User: How does this minibinder sit against its target, a low molecular weight protein-tyrosine-phosphatase from an unclassified Burkholderia?

Target: MNSILVLCEGNVCRSPMAGAILQDKLPQIVVHTAGIRPMIGQPADPVAVGLMAERNLDISLHRAKLLNREKVVAAAVIFVMERWQEQVVLNSFPLARGKVFCLGRDQSSDIPDPYKLGLDAFVKSLSLIDAGVDKWLGPLTHLFKRAQ

Starting design: MDEEVKEKLRKFLEALVEFMEEYKDADKETLQDYFRMVVNLFFPGDEEAMAFFREKLKDLEKIDFEKLQKDIKKYADYINELYKKYKQ

Co-folded model of the target and the binder:
Amino acid sequence: MNSILVLCEGNVCRSPMAGAILQDKLPQIVVHTAGIRPMIGQPADPVAVGLMAERNLDISLHRAKLLNREKVVAAAVIFVMERWQEQVVLNSFPLARGKVFCLGRDQSSDIPDPYKLGLDAFVKSLSLIDAGVDKWLGPLTHLFKRAQ
Amino acid sequence: MDEEVKEKLRKFLEALVEFMEEYKDADKETLQDYFRMVVNLFFPGDEEAMAFFREKLKDLEKIDFEKLQKDIKKYADYINELYKKYKQ
């Protein structure tokens, strides 16, 4: 299956924003999000909703979802926000090996969790998400073109 | 059977050449990420394939993509024989 899966811990702050941005820039590719330890059923954080709305991206219907084997198998590429999350995903889902990448602009860059840290923290994490998406957009477009 | 593996390897090497030429000016860490992504496209979840190709293509910055592109069928046959020995 040809999809992108975007993960963070809670699936209410970082991955809803990153997922929406990726989906907007890659309309021909299905982008899904999930959490490693989500508050299942919770909406995206109101700050995240507001920031995305400023870009005309609507995540108000988002509900936090648990990562599972089916989502891992379906994904061609899996993005995490922090390097420790890569290891957690691989420990729980060995089938993800080889397709898990940090979204951050370089291999060592973590995108920090802005949860309950205020607007400035969300803006900083969003800036890092933007840089990461810019890094990956070309290769992802190329990859999914070849996959047909 | 050998022909199916050779064709898969040829397609992989063609894709690898295209990706690495497109992004040849990227830094080494980025090229290693892109290499891993291409290997996973053709050999999803295959740790043995990842290790094998990483060893055979150790220095992605120094790969002569023009030579590889020119000889891709010959290289695919050679790599198929090596990979078959590795798998057994």
């Amino acid at each position: 299956m040809n999809s992108i899966l975007v993960l963070c811990e809670g699936n209410v702050c970082r991955s809803p924003m990153a997922g929406a941005i990726l989906q907007d820039k890659l309309p021909q590719i299905v982008v899904h999000t999930a959490g490693i330890r989500p508050m299942i059923g919770q909406p995206a954080d109101p700050v995240a909703v507001g920031l995305m709305a400023e870009r005309n991206l609507d995540i108000s219907l988002h509900r936090a979802k648990l990562l599972n084997r089916e989502k891992v198998v379906a994904a061609a590429v899996i993005f995490v926000m922090e390097r420790w999350q890569e290891q957690v995903v691989l420990n729980s889902f060995p089938l993800a090996r080889g397709k898990v990448f940090c979204l951050g602009r370089d291999q060592s860059s973590d995108i920090p969790d802005p949860y309950k840290l205020g607007l400035d923290a969300f803006v900083k994490s969003l800036s890092l998400i933007d840089a990461g998406v810019d890094k990956w957009l070309g290769p992802l477009t190329h990859l999914f073109k070849r996959a047909q | 059977m050998d022909e199916e593996v050779k064709e898969k390897l040829r397609k992989f090497l063609e894709a690898l050449v295209e990706f690495m030429e497109e992004y040849k000016d990227a830094d080494k860490e980025t090229l290693q990420d892109y290499f891993r992504m291409v290997v996973n496209l053709f050999f999803p979840g295959d740790e043995e394939a990842m290790a094998f190709f990483r060893e055979k293509l150790k220095d992605l910055e120094k790969i002569d993509f023009e030579k590889l592109q020119k000889d891709i069928k010959k290289y695919a046959d050679y790599i198929n024989e090596l990979y078959k020995k590795y798998k057994q």

Advisor: The binder's second helix lays Y34, M37 and L41 across a largely nonpolar target surface that includes F101, W136, P139 and L143. At the edges, binder E18, D33 and E47 form salt bridges with target R146, K135 and R97, respectively. All structures and binding changes here are computed, not measured. Each trial mutates the template, the best binder so far.

User: Gain, loss or no change from E29D, Y34T and N40Y together?

Advisor: A predicted loss. E29 originally touches target Q107, Y34 lies against target W136 and P139, and N40 meets target G98. The variant has no reliable placement, so its contacts cannot show which mutation is responsible.

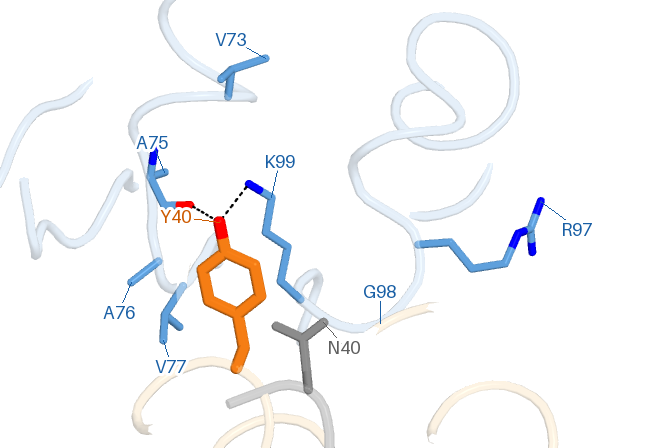
N40Y near target R97, G98 and K99, with the old side chain gray, the new one orange and target residues blue. Here and below, any dashes link polar atoms that lie close in one sampled model; only those that persist from model to model count as bonds in the text.

User: Is complex formation favoured or disfavoured by N40G alone?

Advisor: Neither, in the prediction, and the template stays. Glycine gives up the contact with target G98, while salt bridges rearrange elsewhere. The asparagine side chain appears dispensable.

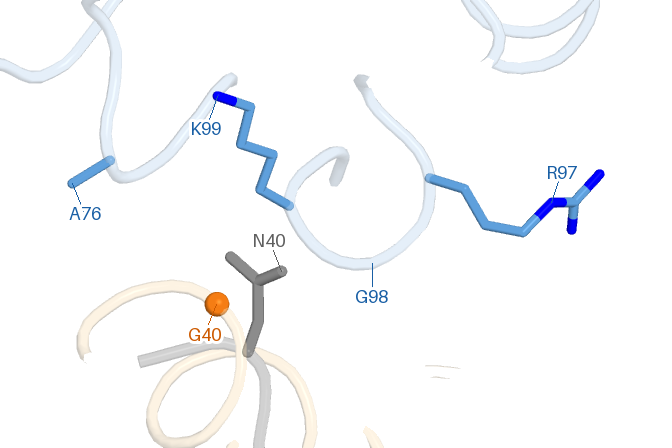
N40G beside target R97, G98 and K99.

User: What happens to binding with Y34Q?

Advisor: It is predicted to weaken, with no dependable binding arrangement. Y34 both covers target W136 and P139 and hydrogen-bonds to the backbone of target K135. Glutamine can donate a hydrogen bond, but probably cannot replace the ring's broad surface.

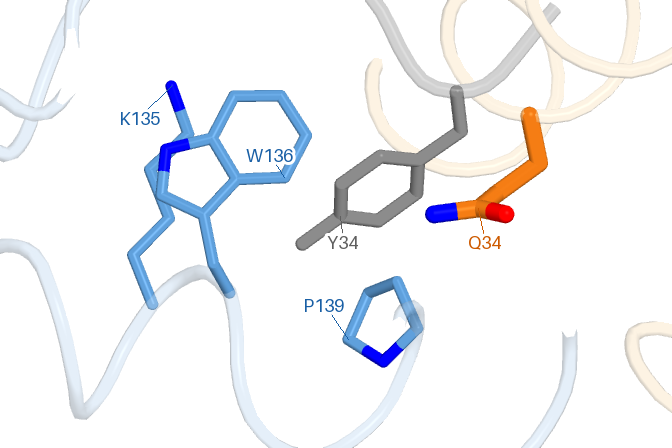
Y34Q laid onto the earlier design's pose, with target K135, W136 and P139.

User: Do K11E, A15Y and M37Y bring a gain, a loss or no change?

Advisor: A computed loss. In the template, K11 and A15 lie by target R146, and M37 nestles among target F101, W136, P139 and L143. Tyrosine might crowd that hollow, but the variant's placement is uncertain and no mutation is isolated.

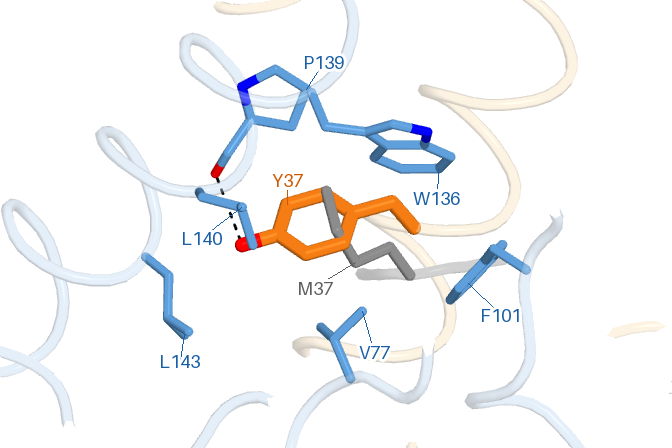
M37Y among target F101, W136, P139 and L143.

User: Does L41F favour or disfavour the complex?

Advisor: It favours it, by prediction, and becomes the template. Leucine touches target L143 and A147; phenylalanine keeps those and reaches target A76 and F144. The larger ring seems to fill this nonpolar pocket better, even though binder R36 loses its salt bridge to target E86.

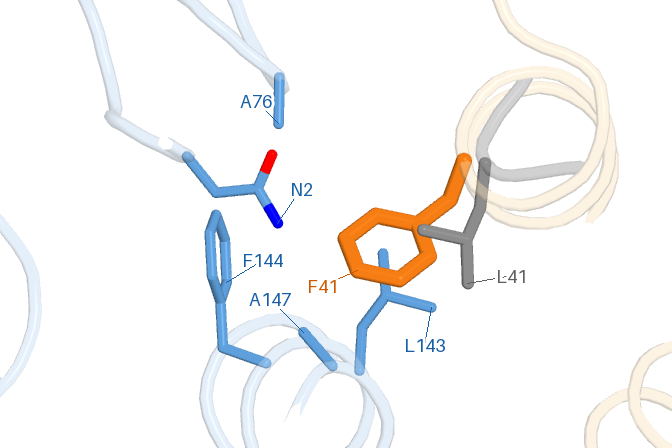
L41F with target A76, L143, F144 and A147.

User: What happens if we go with P44V?

Advisor: Predicted binding gets weaker. This loop proline makes no consistent target contact, whereas valine meets target M1 and K99. The added contacts don't explain the decline; proline's rigidity may help shape the loop.

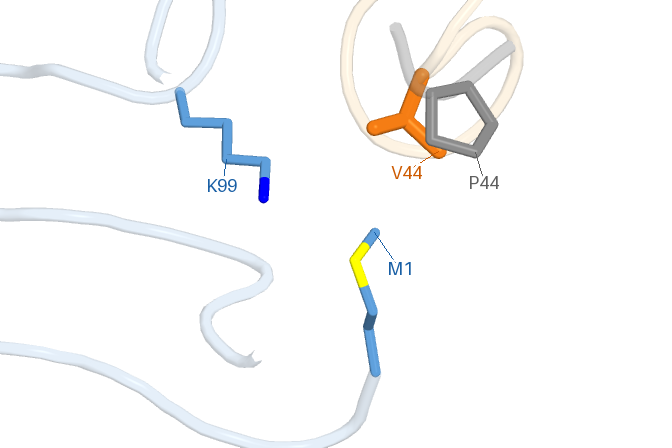
P44V near target M1 and K99.

User: Gain, loss or no change from E14L, Y23I and F41I?

Advisor: A modelled loss. Position 14 only grazes target R146 either way. I23 loses the tyrosine's contact with target P139, and I41 retains only target L143 from the ring's pocket. Removing either aromatic could plausibly cost binding.

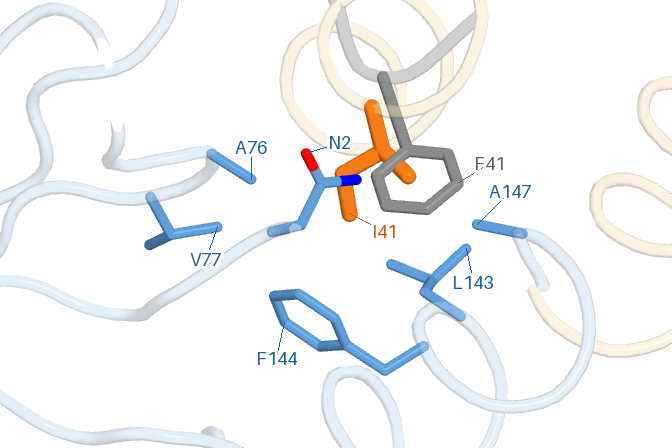
F41I with target A76, L143, F144 and A147.

User: Is association favoured or disfavoured by K11N?

Advisor: Neither; it is predicted to stay about level, so the mutation is not kept. Lysine skims target R146, while N11 hydrogen-bonds to it through backbone, apparently adding little.

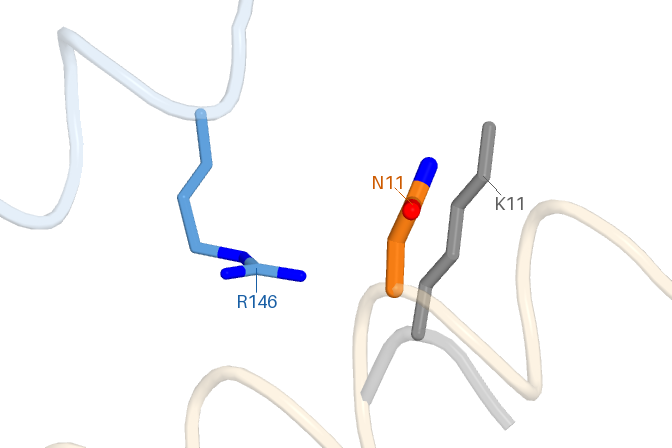
K11N beside target R146.

User: What does A51D do to binding?

Advisor: Nothing much, according to the prediction, and the template stands. Neither alanine nor aspartate at this third-helix position engages the target consistently.

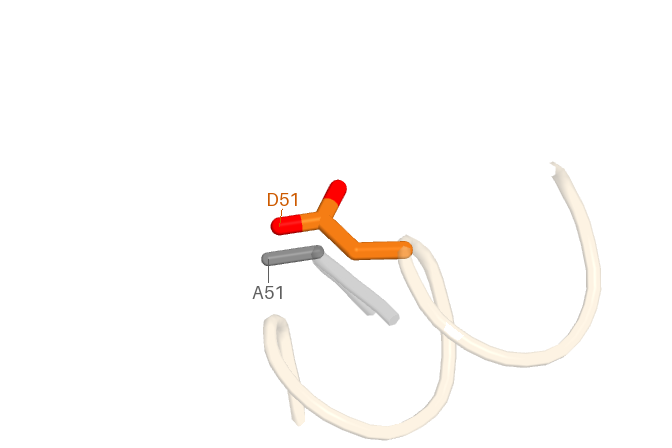
A51D, with no target residue close enough to draw.

User: Gain, loss or no change from combining K11N, N40G and F42Y?

Advisor: A large predicted gain, and all three enter the template. N11 again makes its backbone hydrogen bond to target R146, and G40 eases away from target G98. F42 only brushes target L143, but Y42, with its added hydroxyl, hydrogen-bonds to target R146. Binder Y23 also regains a hydrogen bond to the backbone of target G138. The earlier neutral results for K11N and N40G hint at F42Y, but it is not tested alone and the mutations may cooperate.

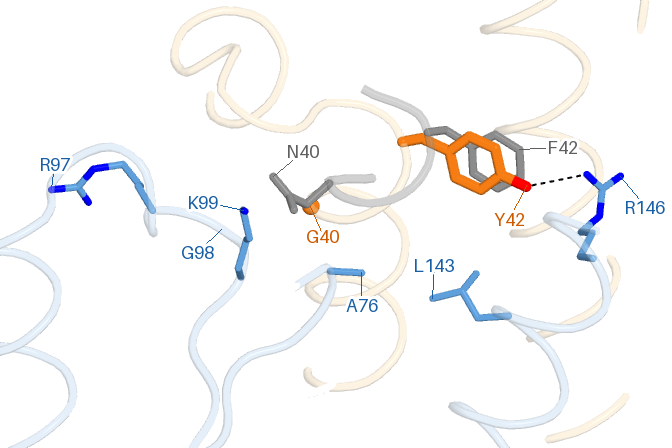
N40G and F42Y with target G98, L143 and R146.

User: Do N11K, E18D and R54L favour or disfavour the complex?

Advisor: They disfavour it in the model. K11 loses the hydrogen bond to target R146. D18 keeps glutamate's bonds to target H142 and R146, but the shorter side chain no longer lies along that arginine. L54 drops a faint contact with target G98, and binder E47 loses its bridge to target R97. Any of these could contribute.

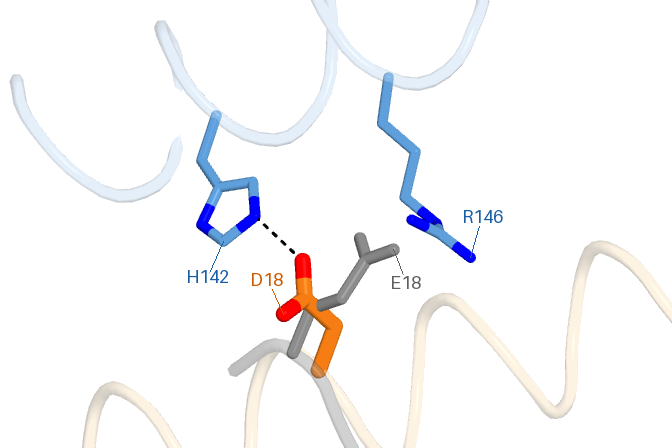
E18D with target H142 and R146.

User: What happens to binding with E21F, M50I and A51D?

Advisor: It is predicted to improve, and this becomes the template. Position 21 stays clear of the target, and I50 rests against target R97 and G98 as methionine does. D51 now forms a salt bridge with target R97, which the alanine cannot. That charge pairing may help, but A51D alone is neutral on an earlier template, so the credit belongs to the set.

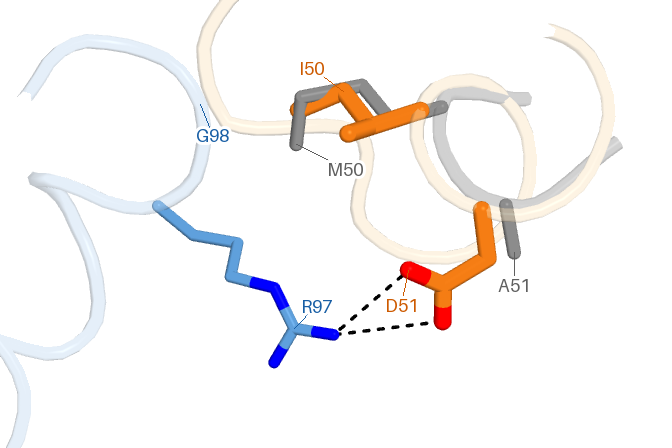
M50I and A51D beside target R97 and G98.

User: Gain, loss or no change from L82K?

Advisor: Essentially no predicted change, and it is not carried forward. Both leucine and lysine at this fifth-helix site remain away from the interface.

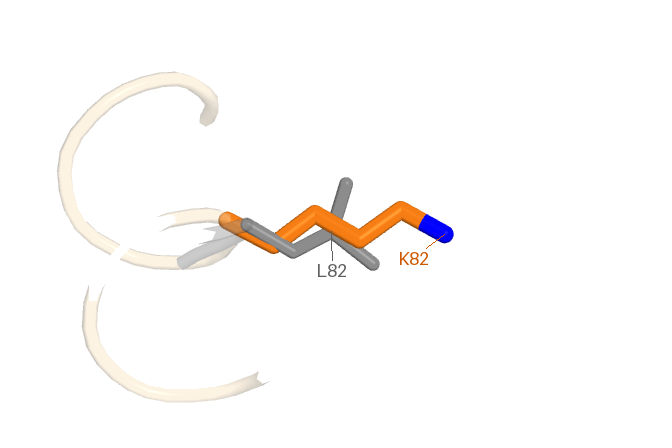
L82K, with no target residue near enough to show.

User: Is complex formation favoured or disfavoured by F41Y?

Advisor: Disfavoured, as computed. Tyrosine keeps the contacts with target A76, L143 and A147 but loses target F144, and binder E47's bridge to target R97 also goes. A hydroxyl probably fits poorly in this nonpolar pocket.

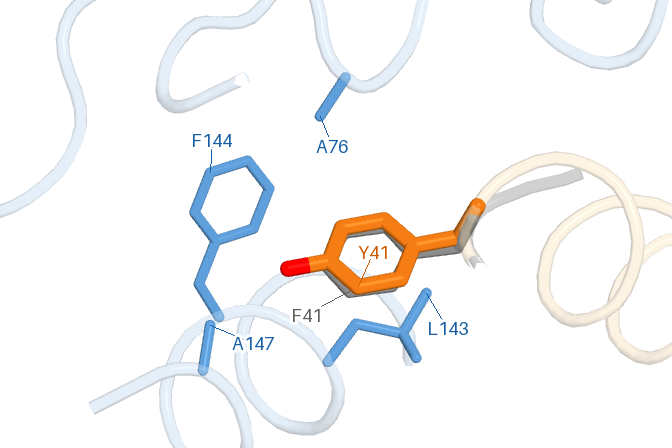
F41Y with target A76, L143, F144 and A147.

User: What happens if we go with E14Q, D33Y and M37L?

Advisor: Binding is expected to weaken. Q14 trades a salt bridge with target R146 for a hydrogen bond. Y33 lies against target F101 and W136 but forfeits the bridge to target K135. L37 touches the same residues as methionine. The lost charges are plausible causes, though neither is isolated, and hydrogen bonds from binder Y23 and R54 disappear too.

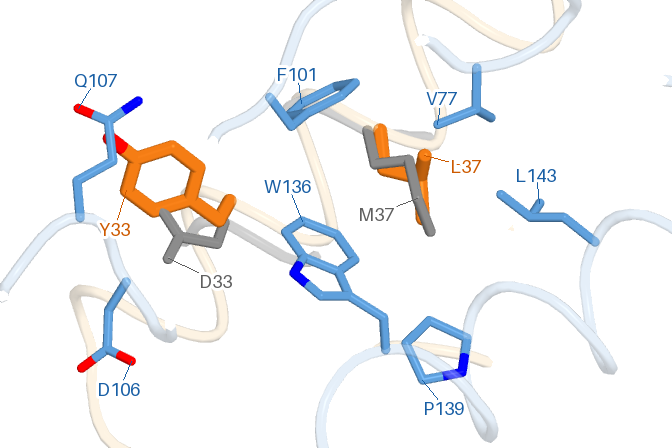
M37L and D33Y with target F101, W136, P139 and L143.

User: Gain, loss or no change from A15Y, R36L and M37Y?

Advisor: A large predicted loss, with no trustworthy docking position. In the template, A15 just reaches target R146, R36 skims target G98 and F101, and M37 sits snugly in its hollow. Both trials pairing A15Y with M37Y lose ground, suggesting crowding without showing where.

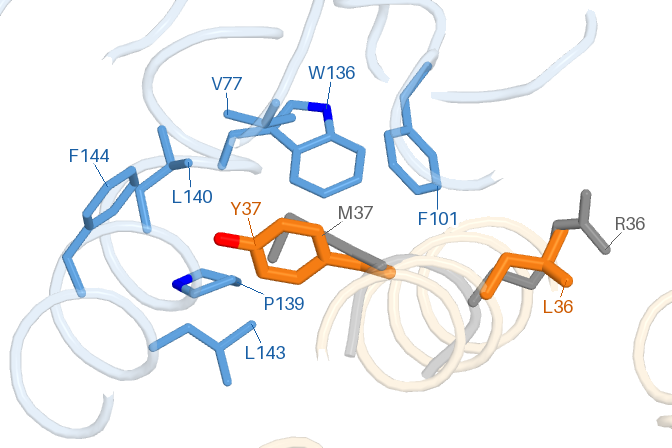
M37Y and R36L with target F101, W136, P139 and L143.

User: Which design comes out best, and what does this target want?

Advisor: The best carries K11N, E21F, N40G, L41F, F42Y, M50I and A51D. It is predicted to bind far better than the start, with a confidently modelled interface.

Final design: MDEEVKEKLRNFLEALVEFMFEYKDADKETLQDYFRMVVGFYFPGDEEAIDFFREKLKDLEKIDFEKLQKDIKKYADYINELYKKYKQ

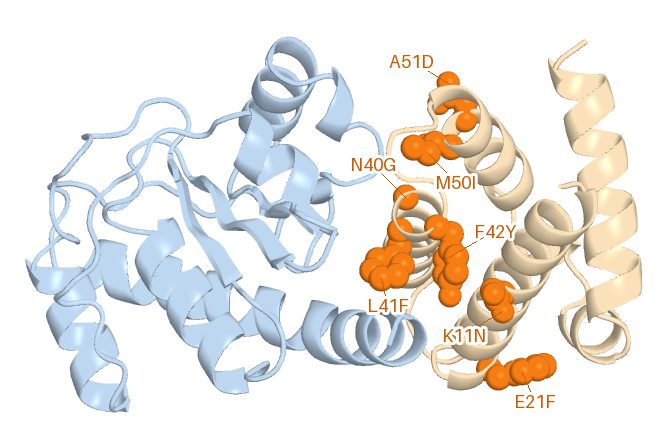
The final complex, target pale blue and binder pale orange, with side chains that differ from the start as orange spheres.

The predictions favour a closely fitted nonpolar centre on the binder's second helix: tyrosine at 34 over target W136 and P139, methionine at 37 against target F101 and L143, and phenylalanine at 41 reaching target A76 and F144. Single mutations support the choices at 34 and 41, while the case for 37 rests on combinations. Binder F19 and Y23 extend the cover over target P139.

Around that centre, the favoured design meets the target's positive charges with acids and hydrogen bonds: binder E14, E18 and Y42 at target R146, binder D33 at target K135, and binder E47 and D51 at target R97. These assignments come mostly from contacts and grouped mutations.

The predictions argue against glutamine at binder position 34, a hydroxyl on the ring at 41 and valine in place of the loop proline at 44. More tentatively, they discourage tyrosines at 15 and 37 together, and neutralising the acids at 14 and 33.